Mutating a two-helix minibinder against GrpE

A lone tyrosine stands among the leucines, isoleucines and methionines of a helical site on the protein GrpE, with acidic and basic side chains along the margins. A 63-residue minibinder lays two helices across this surface. All structures and outcomes here are computed predictions, and none comes from an experiment.

Target sequence: MAKKQKTKKEACDCETIKTELEASAMLAEERLNRIKYLQAEFENYKKGLDRQKEQFEASANKNLIKELLPIIDDMEAAADLSGSEEAKKGYELMLKKLLGTLARIGLKHIECEGKKFDPYYHEAMLSEESEKPEGTVLEELQKGYTLNSSVIRHSKVKVAKNKKHESKEGVEIHGRE

Starting binder sequence: SGAKEKLAAALRGLQARLMRLKRRAEREVADPASSEFNKIERRQDIPIITEMYDDIQDFIDSL

Co-folded model of the target and the binder:
């Protein structure tokens, strides 16, 4: 007698609990998917902020460096004022230390001697006849620099020009016509 | 000694140029009309300029 009523009542309670468990599981899955979506959005937002931070840091010292470069140029020119090789070596060591401070904030010298002229990095001030290939950088006239991979001042350079052949014999032949 | 005096004088001239940059940065930091972004940048310039000034002074003192 109590077993029959218990069986019907237990079947009704089990079906209700199963339905509630399934609804709760669906809601949990939906919330998990929403969390994963928000995590992806947040990670994308963080990447965007990191890129903005990198761009800001790359440009932050630009104005200071532009003001300091003429001072550095004058310091390099003053190296010949030392009265002895020992004083000159001490001066060059001090200058290297100053440039090390600027290198920590992203300043780099553009190496150009012996390389091919590149208008992205170099400004050709004059050309000279040379046995080297045309467009080879012969001499650095003023040091150029990058700041965080961006050119802040082009190297001013002297470039190689091929020796001219005497073409007047060919021109004079044409001029006789 | 004469060469050391000429070098020290040239370096003091360069220090004077660094000091003018430092004072200009300090004035901008203190200027109510200057933007907060400019003030932040100028505050960062000051220790860099100061380190360079002091390195030059250390060399002058070693002469």
């Amino acid at each position: 007698m109590a077993k029959k009523q218990k069986t019907k009542k237990e079947a009704c309670d089990c079906e209700t609990i199963k339905t509630e468990l399934e609804a709760s599981a669906m809601l949990a899955e939906e919330r998990l998917n929403r969390i994963k979506y928000l995590q992806a959005e947040f990670e994308n937002y963080k990447k965007g902020l990191d890129r903005q931070k990198e761009q800001f840091e790359a440009s932050a010292n630009k104005n200071l460096i532009k003001e300091l470069l003429p001072i550095i140029d004058d310091m390099e020119a003053a190296a010949d004022l030392s009265g002895s090789e020992e004083a000159k070596k001490g001066y060059e060591l001090m200058l290297k230390k100053l440039l090390g401070t600027l290198a920590r904030i992203g300043l780099k010298h553009i190496e150009c001697e012996g390389k091919k002229f590149d208008p992205y990095y170099h400004e050709a001030m004059l050309s000279e006849e040379s046995e080297k290939p045309e467009g080879t950088v012969l001499e650095e006239l003023q040091k150029g620099y990058t700041l965080n991979s961006s050119v802040i001042r082009h190297s001013k350079v002297k470039v190689a020009k091929n020796k001219k052949h005497e073409s007047k014999e060919g021109v004079e032949i044409h001029g006789r016509e | 000694s004469g060469a050391k005096e000429k070098l020290a004088a040239a370096l003091r001239g360069l220090q004077a140029r660094l000091m003018r940059l430092k004072r200009r940065a300090e004035r901008e930091v203190a200027d109510p009309a200057s933007s907060e972004f400019n003030k932040i940048e100028r505050r960062q310039d000051i220790p860099i300029i100061t380190e360079m000034y002091d390195d030059i002074q250390d060399f002058i003192d070693s002469l």

The binder's first helix runs from the target's Tyr91 past Met75 and Ile71, forming salt bridges with Asp74 and Glu67. Its second helix covers the target's Leu64, Leu98 and Met94. Every mutation is in the binder, and each mutant is compared with the template, the best design up to that point.

Changing phenylalanine 37 to glutamate and aspartate 55 to tyrosine is predicted to be severely damaging. Both lie in the second helix, where Phe37 has no persistent contact and Asp55 rests against the target's Leu98 and pairs with its Lys97. The mutant cannot be placed reliably on the target, so neither mutation can be singled out.

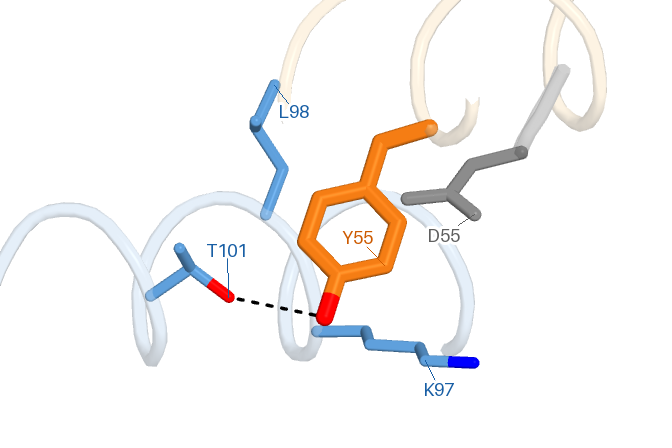
Aspartate 55 to tyrosine beside the target's Lys97, Leu98 and Thr101, with the old side chain gray, the new one orange and target residues blue. The close-ups each come from a single predicted structure, whose polar contacts are dashed; the discussion ignores those that don't recur across predictions.

Arginine 17 to leucine, with leucine 21 to valine, gives a large predicted loss. In the first helix, Arg17 lies across the target's Ile71 and forms a salt bridge with its Asp74, while Leu21 leans on its Glu67. Leucine cannot keep the charge pair and valine has a shorter reach, either of which might explain why no dependable complex emerges.

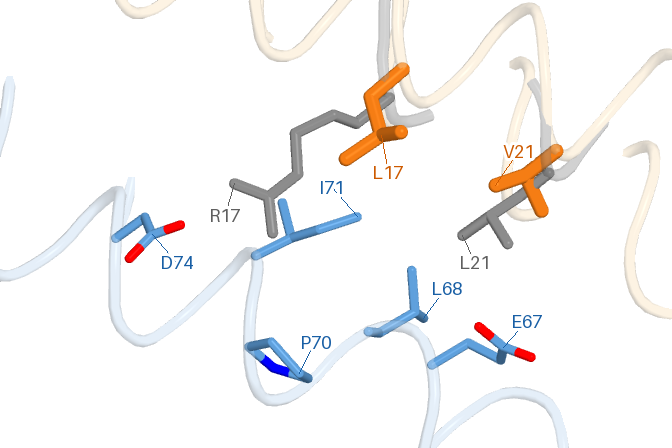
Arginine 17 to leucine and leucine 21 to valine, overlaid on the template's pose near the target's Glu67, Ile71 and Asp74.

A mutant combining lysine 6 to serine, aspartate 55 to glutamate and phenylalanine 59 to serine is expected to be a far weaker binder. Lys6 only grazes the target's Leu81, and glutamate keeps the charge at position 55. Phe59, however, covers the target's Gly90, Tyr91 and Met94. Losing that ring is a plausible cause, though the binding mode is too uncertain to confirm it.

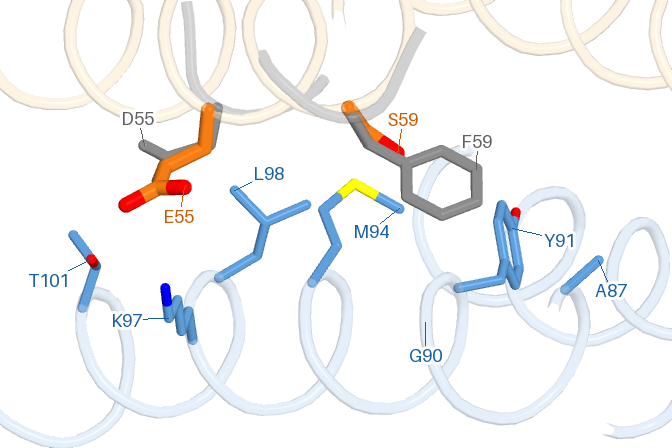
Aspartate 55 to glutamate and phenylalanine 59 to serine, with the target's Tyr91, Met94, Lys97 and Leu98.

With leucine 7 to proline and leucine 18 to glycine, the binder is predicted to bind much more weakly. In the template, Leu7 sits against the target's Leu81, Ser82 and Tyr91, and Leu18 against its Ile71. Proline and glycine both tend to destabilize helices, so the lack of a credible complex may reflect a disrupted first helix as well as lost hydrophobic surface.

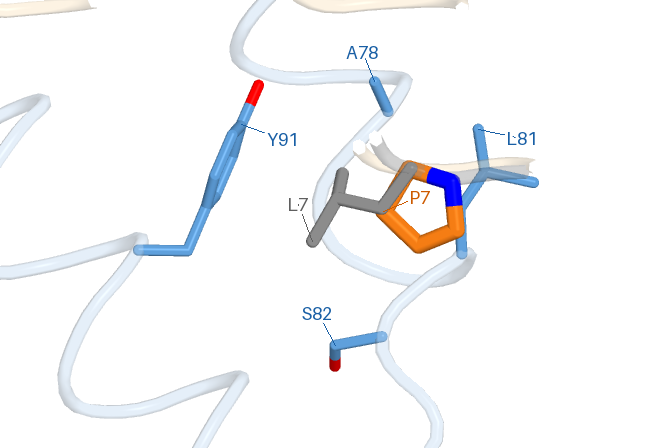
Leucine 7 to proline, superimposed on the template's pose by the target's Leu81, Ser82 and Tyr91.

Methionine 52 to tyrosine, on its own, is predicted to be highly damaging. Met52 reaches from the second helix to the target's Leu68 and Leu98, and the mutant finds no convincing placement. A flexible, nonpolar chain can probably mold itself between these leucines in a way that a rigid ring bearing a hydroxyl cannot.

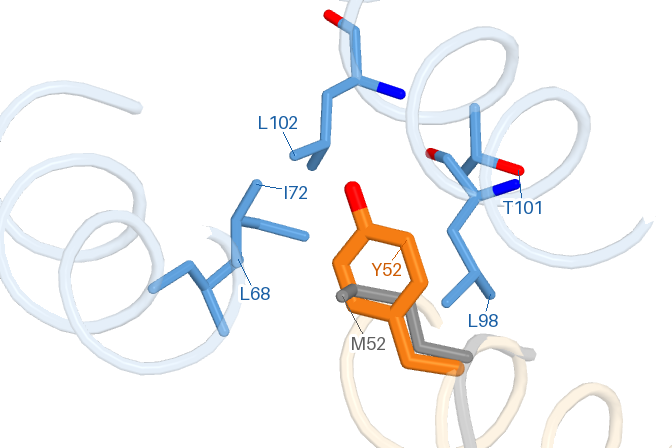
Methionine 52 to tyrosine, overlaid on the template's pose among the target's Leu68, Ile72, Leu98 and Leu102.

Pairing arginine 24 to leucine with isoleucine 56 to leucine brings a steep predicted loss. The first mutation removes a salt bridge with the target's Glu67, and the second reshapes a side chain seated against its Met75 and Leu98. The resulting complex is too uncertain to show how much each matters.

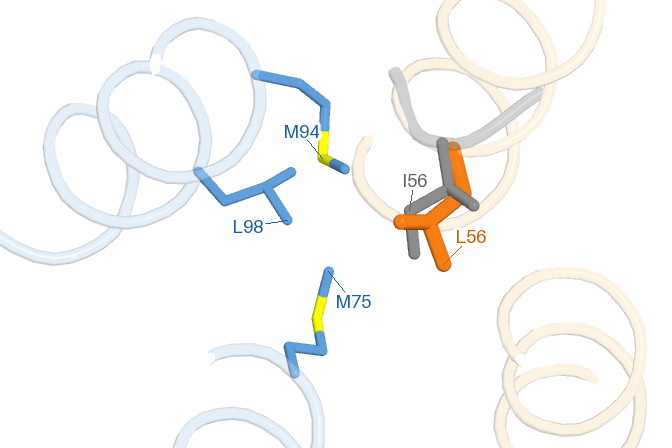
Isoleucine 56 to leucine, superimposed on the template's pose next to the target's Met75, Met94 and Leu98.

Lysine 6 to arginine, together with glutamine 44 to asparagine, is predicted to be advantageous. Arg6 brushes the target's Leu81 just as lightly as the lysine does, and position 44 in the second helix has no lasting contact in either form. The contacts do not explain the gain. Both mutations enter the template.

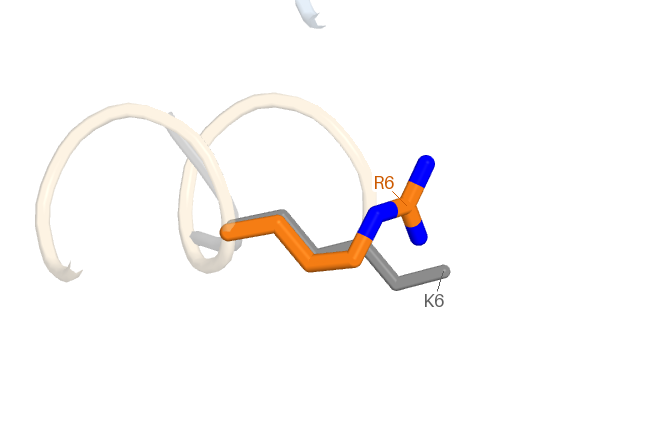
Lysine 6 to arginine, with no target residue near enough to be drawn.

Aspartate 55 to isoleucine is expected to make a stronger binder. Ile55 still lies against the target's Lys97 and Leu98, though the salt bridge is gone. The binder's neighboring Ile56 gains contact with the target's Met94, and its Leu7 settles against the target's Ser82. Covering Leu98 and the hydrocarbon stem of Lys97 with a nonpolar side chain seems to be worth more than the charge pair. This mutant becomes the template.

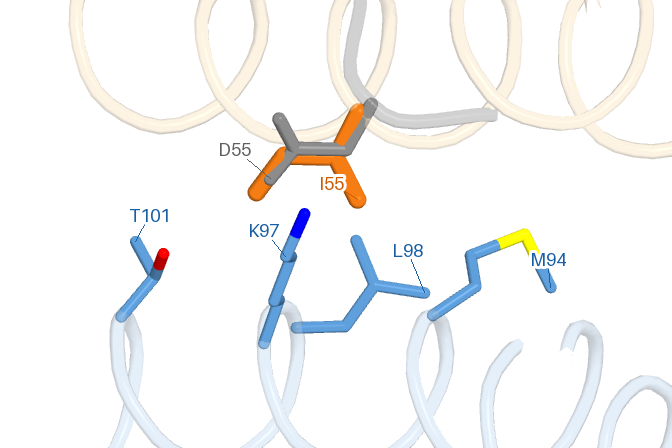
Aspartate 55 to isoleucine beside the target's Met94, Lys97 and Leu98.

Returning arginine 6 to lysine while changing glutamate 41 to threonine is predicted to be tolerated. Neither residue at position 6 holds a contact in this comparison. In the second helix, Thr41 rests on the target's Ala60, which the glutamate only skims. The closer approach brings no evident benefit, and the template stands.

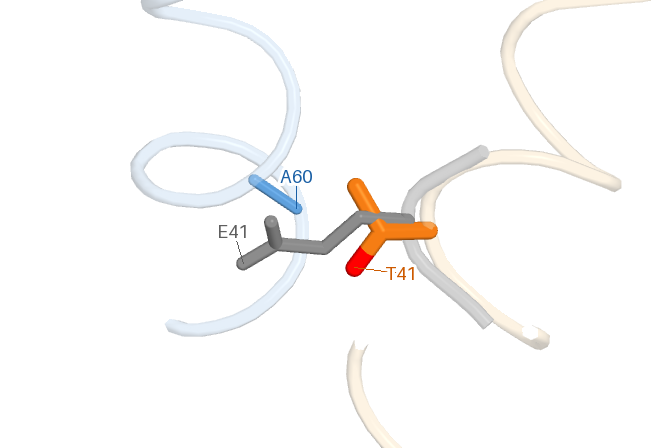
Glutamate 41 to threonine next to the target's Ala60.

The combination of leucine 21 to methionine, arginine 24 to tyrosine and phenylalanine 59 to leucine is predicted to bind far more weakly. It alters both side chains facing the target's Glu67, removing the salt bridge, and takes the aromatic ring away from the target's Gly90, Tyr91 and Met94. With widely separated contacts disturbed and no trustworthy complex, the cause cannot be assigned.

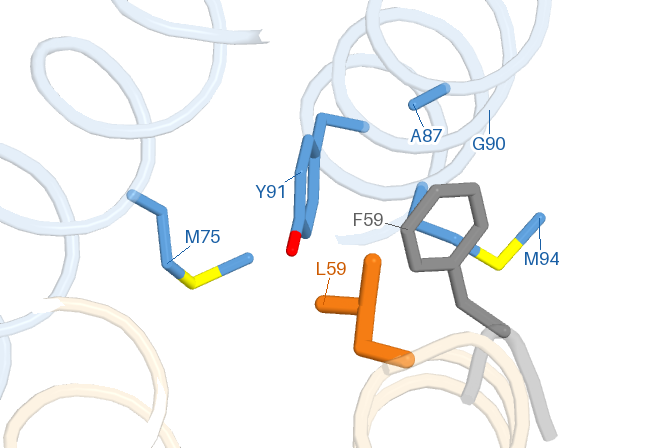
Phenylalanine 59 to leucine near the target's Gly90, Tyr91 and Met94.

A large predicted loss follows arginine 24 to glutamate, glutamate 51 to glutamine and methionine 52 to lysine. Glu24 would face the like charge of the target's Glu67. Gln51 cannot keep the salt bridge that Glu51 makes with the target's Arg104, and Lys52 would bring a charge among its Leu68, Leu98 and Leu102. Any of these could account for the absence of a well-defined complex.

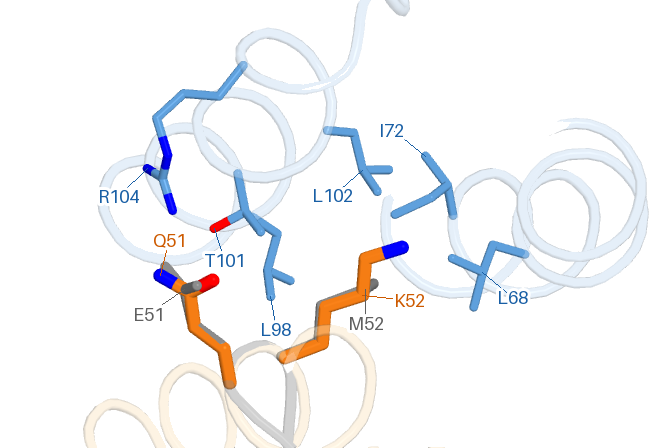
Methionine 52 to lysine and glutamate 51 to glutamine, overlaid on the template's pose by the target's Leu68, Leu98, Thr101 and Arg104.

Arginine 6 to glutamate leaves predicted binding about the same, and the template is kept. Neither side chain engages the target, although the binder's Leu7 slips off the target's Ser82. Indifference to a charge reversal suggests that position 6 contributes little. It also hints that Asn44 matters more to the earlier paired gain, but that mutation is not tested alone.

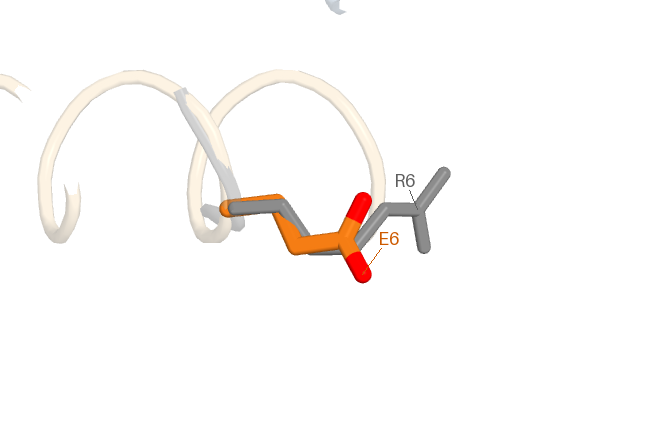
Arginine 6 to glutamate, with no target residue close enough to appear.

Phenylalanine 37 to methionine plus phenylalanine 59 to asparagine is expected to give a weaker binder. Met37 keeps the contact that Phe37 makes in this template with the target's Phe56. Asn59 hydrogen-bonds to the backbone of the target's Gly90 and still meets Met94, but leaves Tyr91. The binder's Leu11 gains the target's Met94, while its Leu7 and Leu14 lose Ser82 and Ile71, respectively. The new hydrogen bond probably does not repay the missing ring, though position 37 may share responsibility.

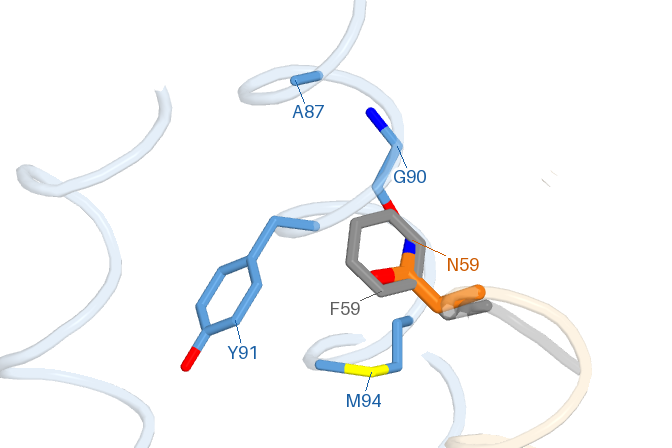
Phenylalanine 59 to asparagine beside the target's Gly90, Tyr91 and Met94.

Alanine 3 to tryptophan with aspartate 45 to leucine is predicted to be tolerated. At the start of the first helix, Trp3 spreads over the target's Ser82, Gly83 and Ala87, where alanine makes only glancing contact. Leu45 keeps the aspartate's contact with the target's Leu64, which the binder's Arg42 now reaches and its Ile48 and Ile49 leave. Gains and losses appear to cancel, and neither mutation is kept.

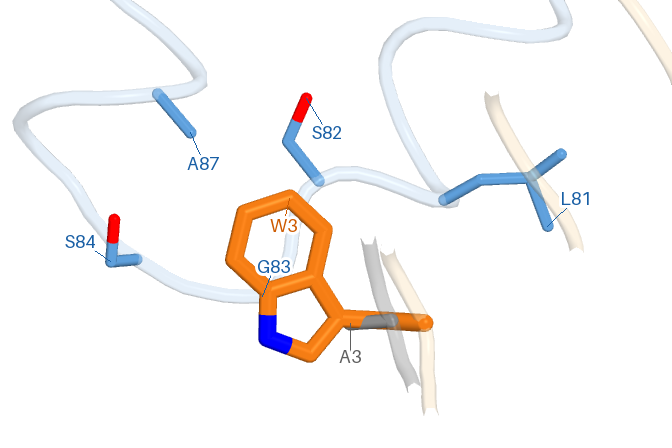
Alanine 3 to tryptophan near the target's Ser82, Gly83 and Ala87.

The single mutation glutamate 51 to alanine is predicted to be very damaging. Glu51 rests against the target's Thr101, hydrogen-bonds to it and forms a salt bridge with Arg104. Alanine retains only a faint touch on Thr101, and the binder's Leu7 and Ile56 lose the target's Ser82 and Met94. The glutamate's polar interactions likely anchor this edge of the interface.

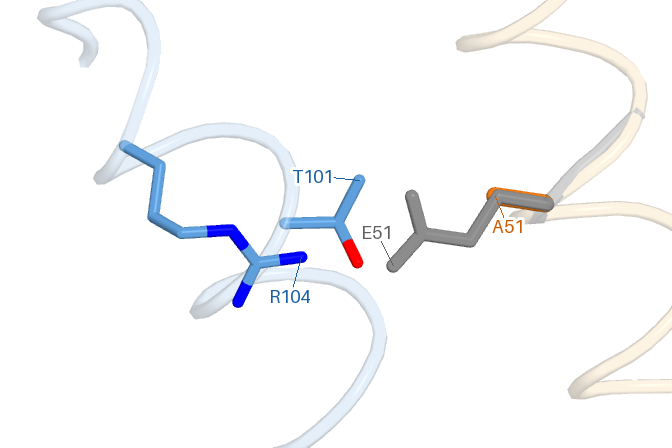
Glutamate 51 to alanine facing the target's Thr101 and Arg104.

Alanine 3 to serine, leucine 7 to phenylalanine and isoleucine 48 to leucine together give a predicted loss. Positions 3 and 7 keep their partners, while Leu48 stays on the target's Leu64 but trades Ile105 for Leu102. The binder's Asp45 gains a hydrogen bond to the target's Asn61, and its Leu14 and Ile56 lose Ile71 and Met94, respectively. The altered shapes may seat the helices less well, but no one mutation is isolated.

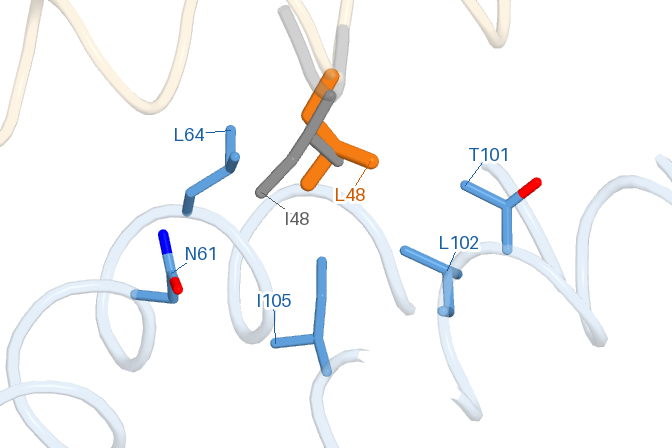
Isoleucine 48 to leucine among the target's Leu64, Leu102 and Ile105.

With arginine 24 to leucine alone, the binder is predicted to bind more weakly. The salt bridge with the target's Glu67 disappears, and leucine finds no replacement contact, which suggests that this position needs a long, positively charged side chain. The loss is milder than with the earlier pairing with Leu56, so that mutation may add harm of its own, although the templates differ.

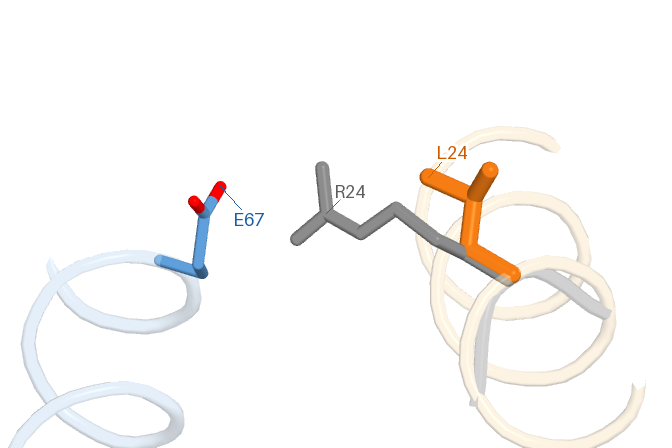
Arginine 24 to leucine opposite the target's Glu67.

Alanine 10 to valine, leucine 14 to alanine and leucine 21 to isoleucine, all in the first helix, yield a predicted gain. Val10 meets the target's Ala78, whereas alanine only grazes Leu81. Ala14 keeps the target's Met75 but gives up Ile71, and Ile21 stays against Glu67. The binder's Leu7 and Ile56 lose the target's Ser82 and Met94. Redistributing bulk along the helix may improve its fit, though the credit cannot be divided. All three mutations join the template.

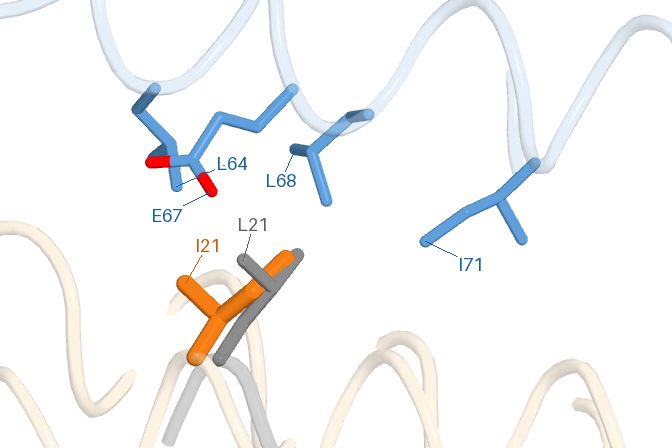
Leucine 21 to isoleucine with the target's Leu64, Glu67, Leu68 and Ile71.

Leucine 11 to tryptophan and glutamate 41 to phenylalanine are predicted to make little difference. Trp11 lies against the target's Tyr91 as leucine does, and Phe41 adds the target's Phe56 to the existing contact with Ala60. Meanwhile, the binder's Ile21 and Ile55 lose the target's Glu67 and Met94. The larger rings seem to exchange some contacts for others, and the template is unchanged.

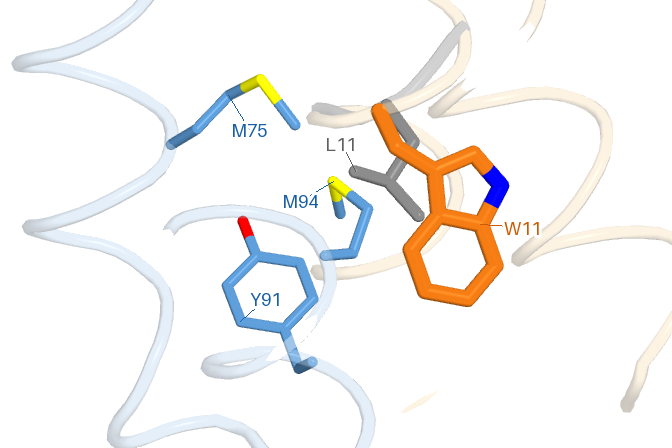
Leucine 11 to tryptophan beside the target's Met75, Tyr91 and Met94.

The best design overall carries Arg6, Val10, Ala14, Ile21, Asn44 and Ile55. It has a confidently modelled interface and is predicted to bind much more tightly than the starting binder.

Final binder sequence: SGAKERLAAVLRGAQARLMRIKRRAEREVADPASSEFNKIERRNDIPIITEMYDIIQDFIDSL

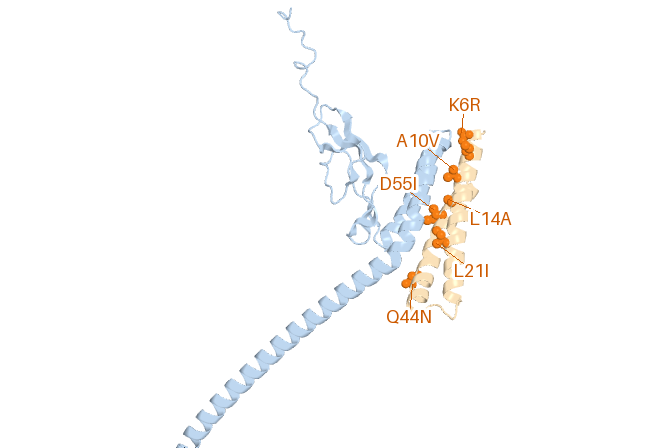
The whole final complex, with the target pale blue, the binder pale orange and side chains that differ from the start as orange spheres.

Against GrpE, the predictions favor a well-fitted hydrophobic strip bordered by charge pairs. On the second helix, they favor flexible methionine at 52 among the target's Leu68, Leu98 and Leu102, and isoleucine over aspartate at 55 beside Lys97 and Leu98. Isoleucines at 48, 49 and 56 and phenylalanine at 59 complete that face, though the evidence for them is less direct. On the first helix, the best design uses aliphatic side chains at 7, 10, 11, 14, 18 and 21, with a small one at 14.

At the margins, the predictions favor glutamate at 51 for the target's Thr101 and Arg104, and arginine at 24 for its Glu67. Arginine at 17 pairs with the target's Asp74, but is never tested alone. Position 6 appears permissive, and extra bulk at 3, 11 and 41 offers no predicted advantage in the combinations tried. The changes to avoid are removing those marginal charge pairs, putting a bulky ring or a charge at 52, giving up the ring at 59, and placing proline or glycine within the contacting helices.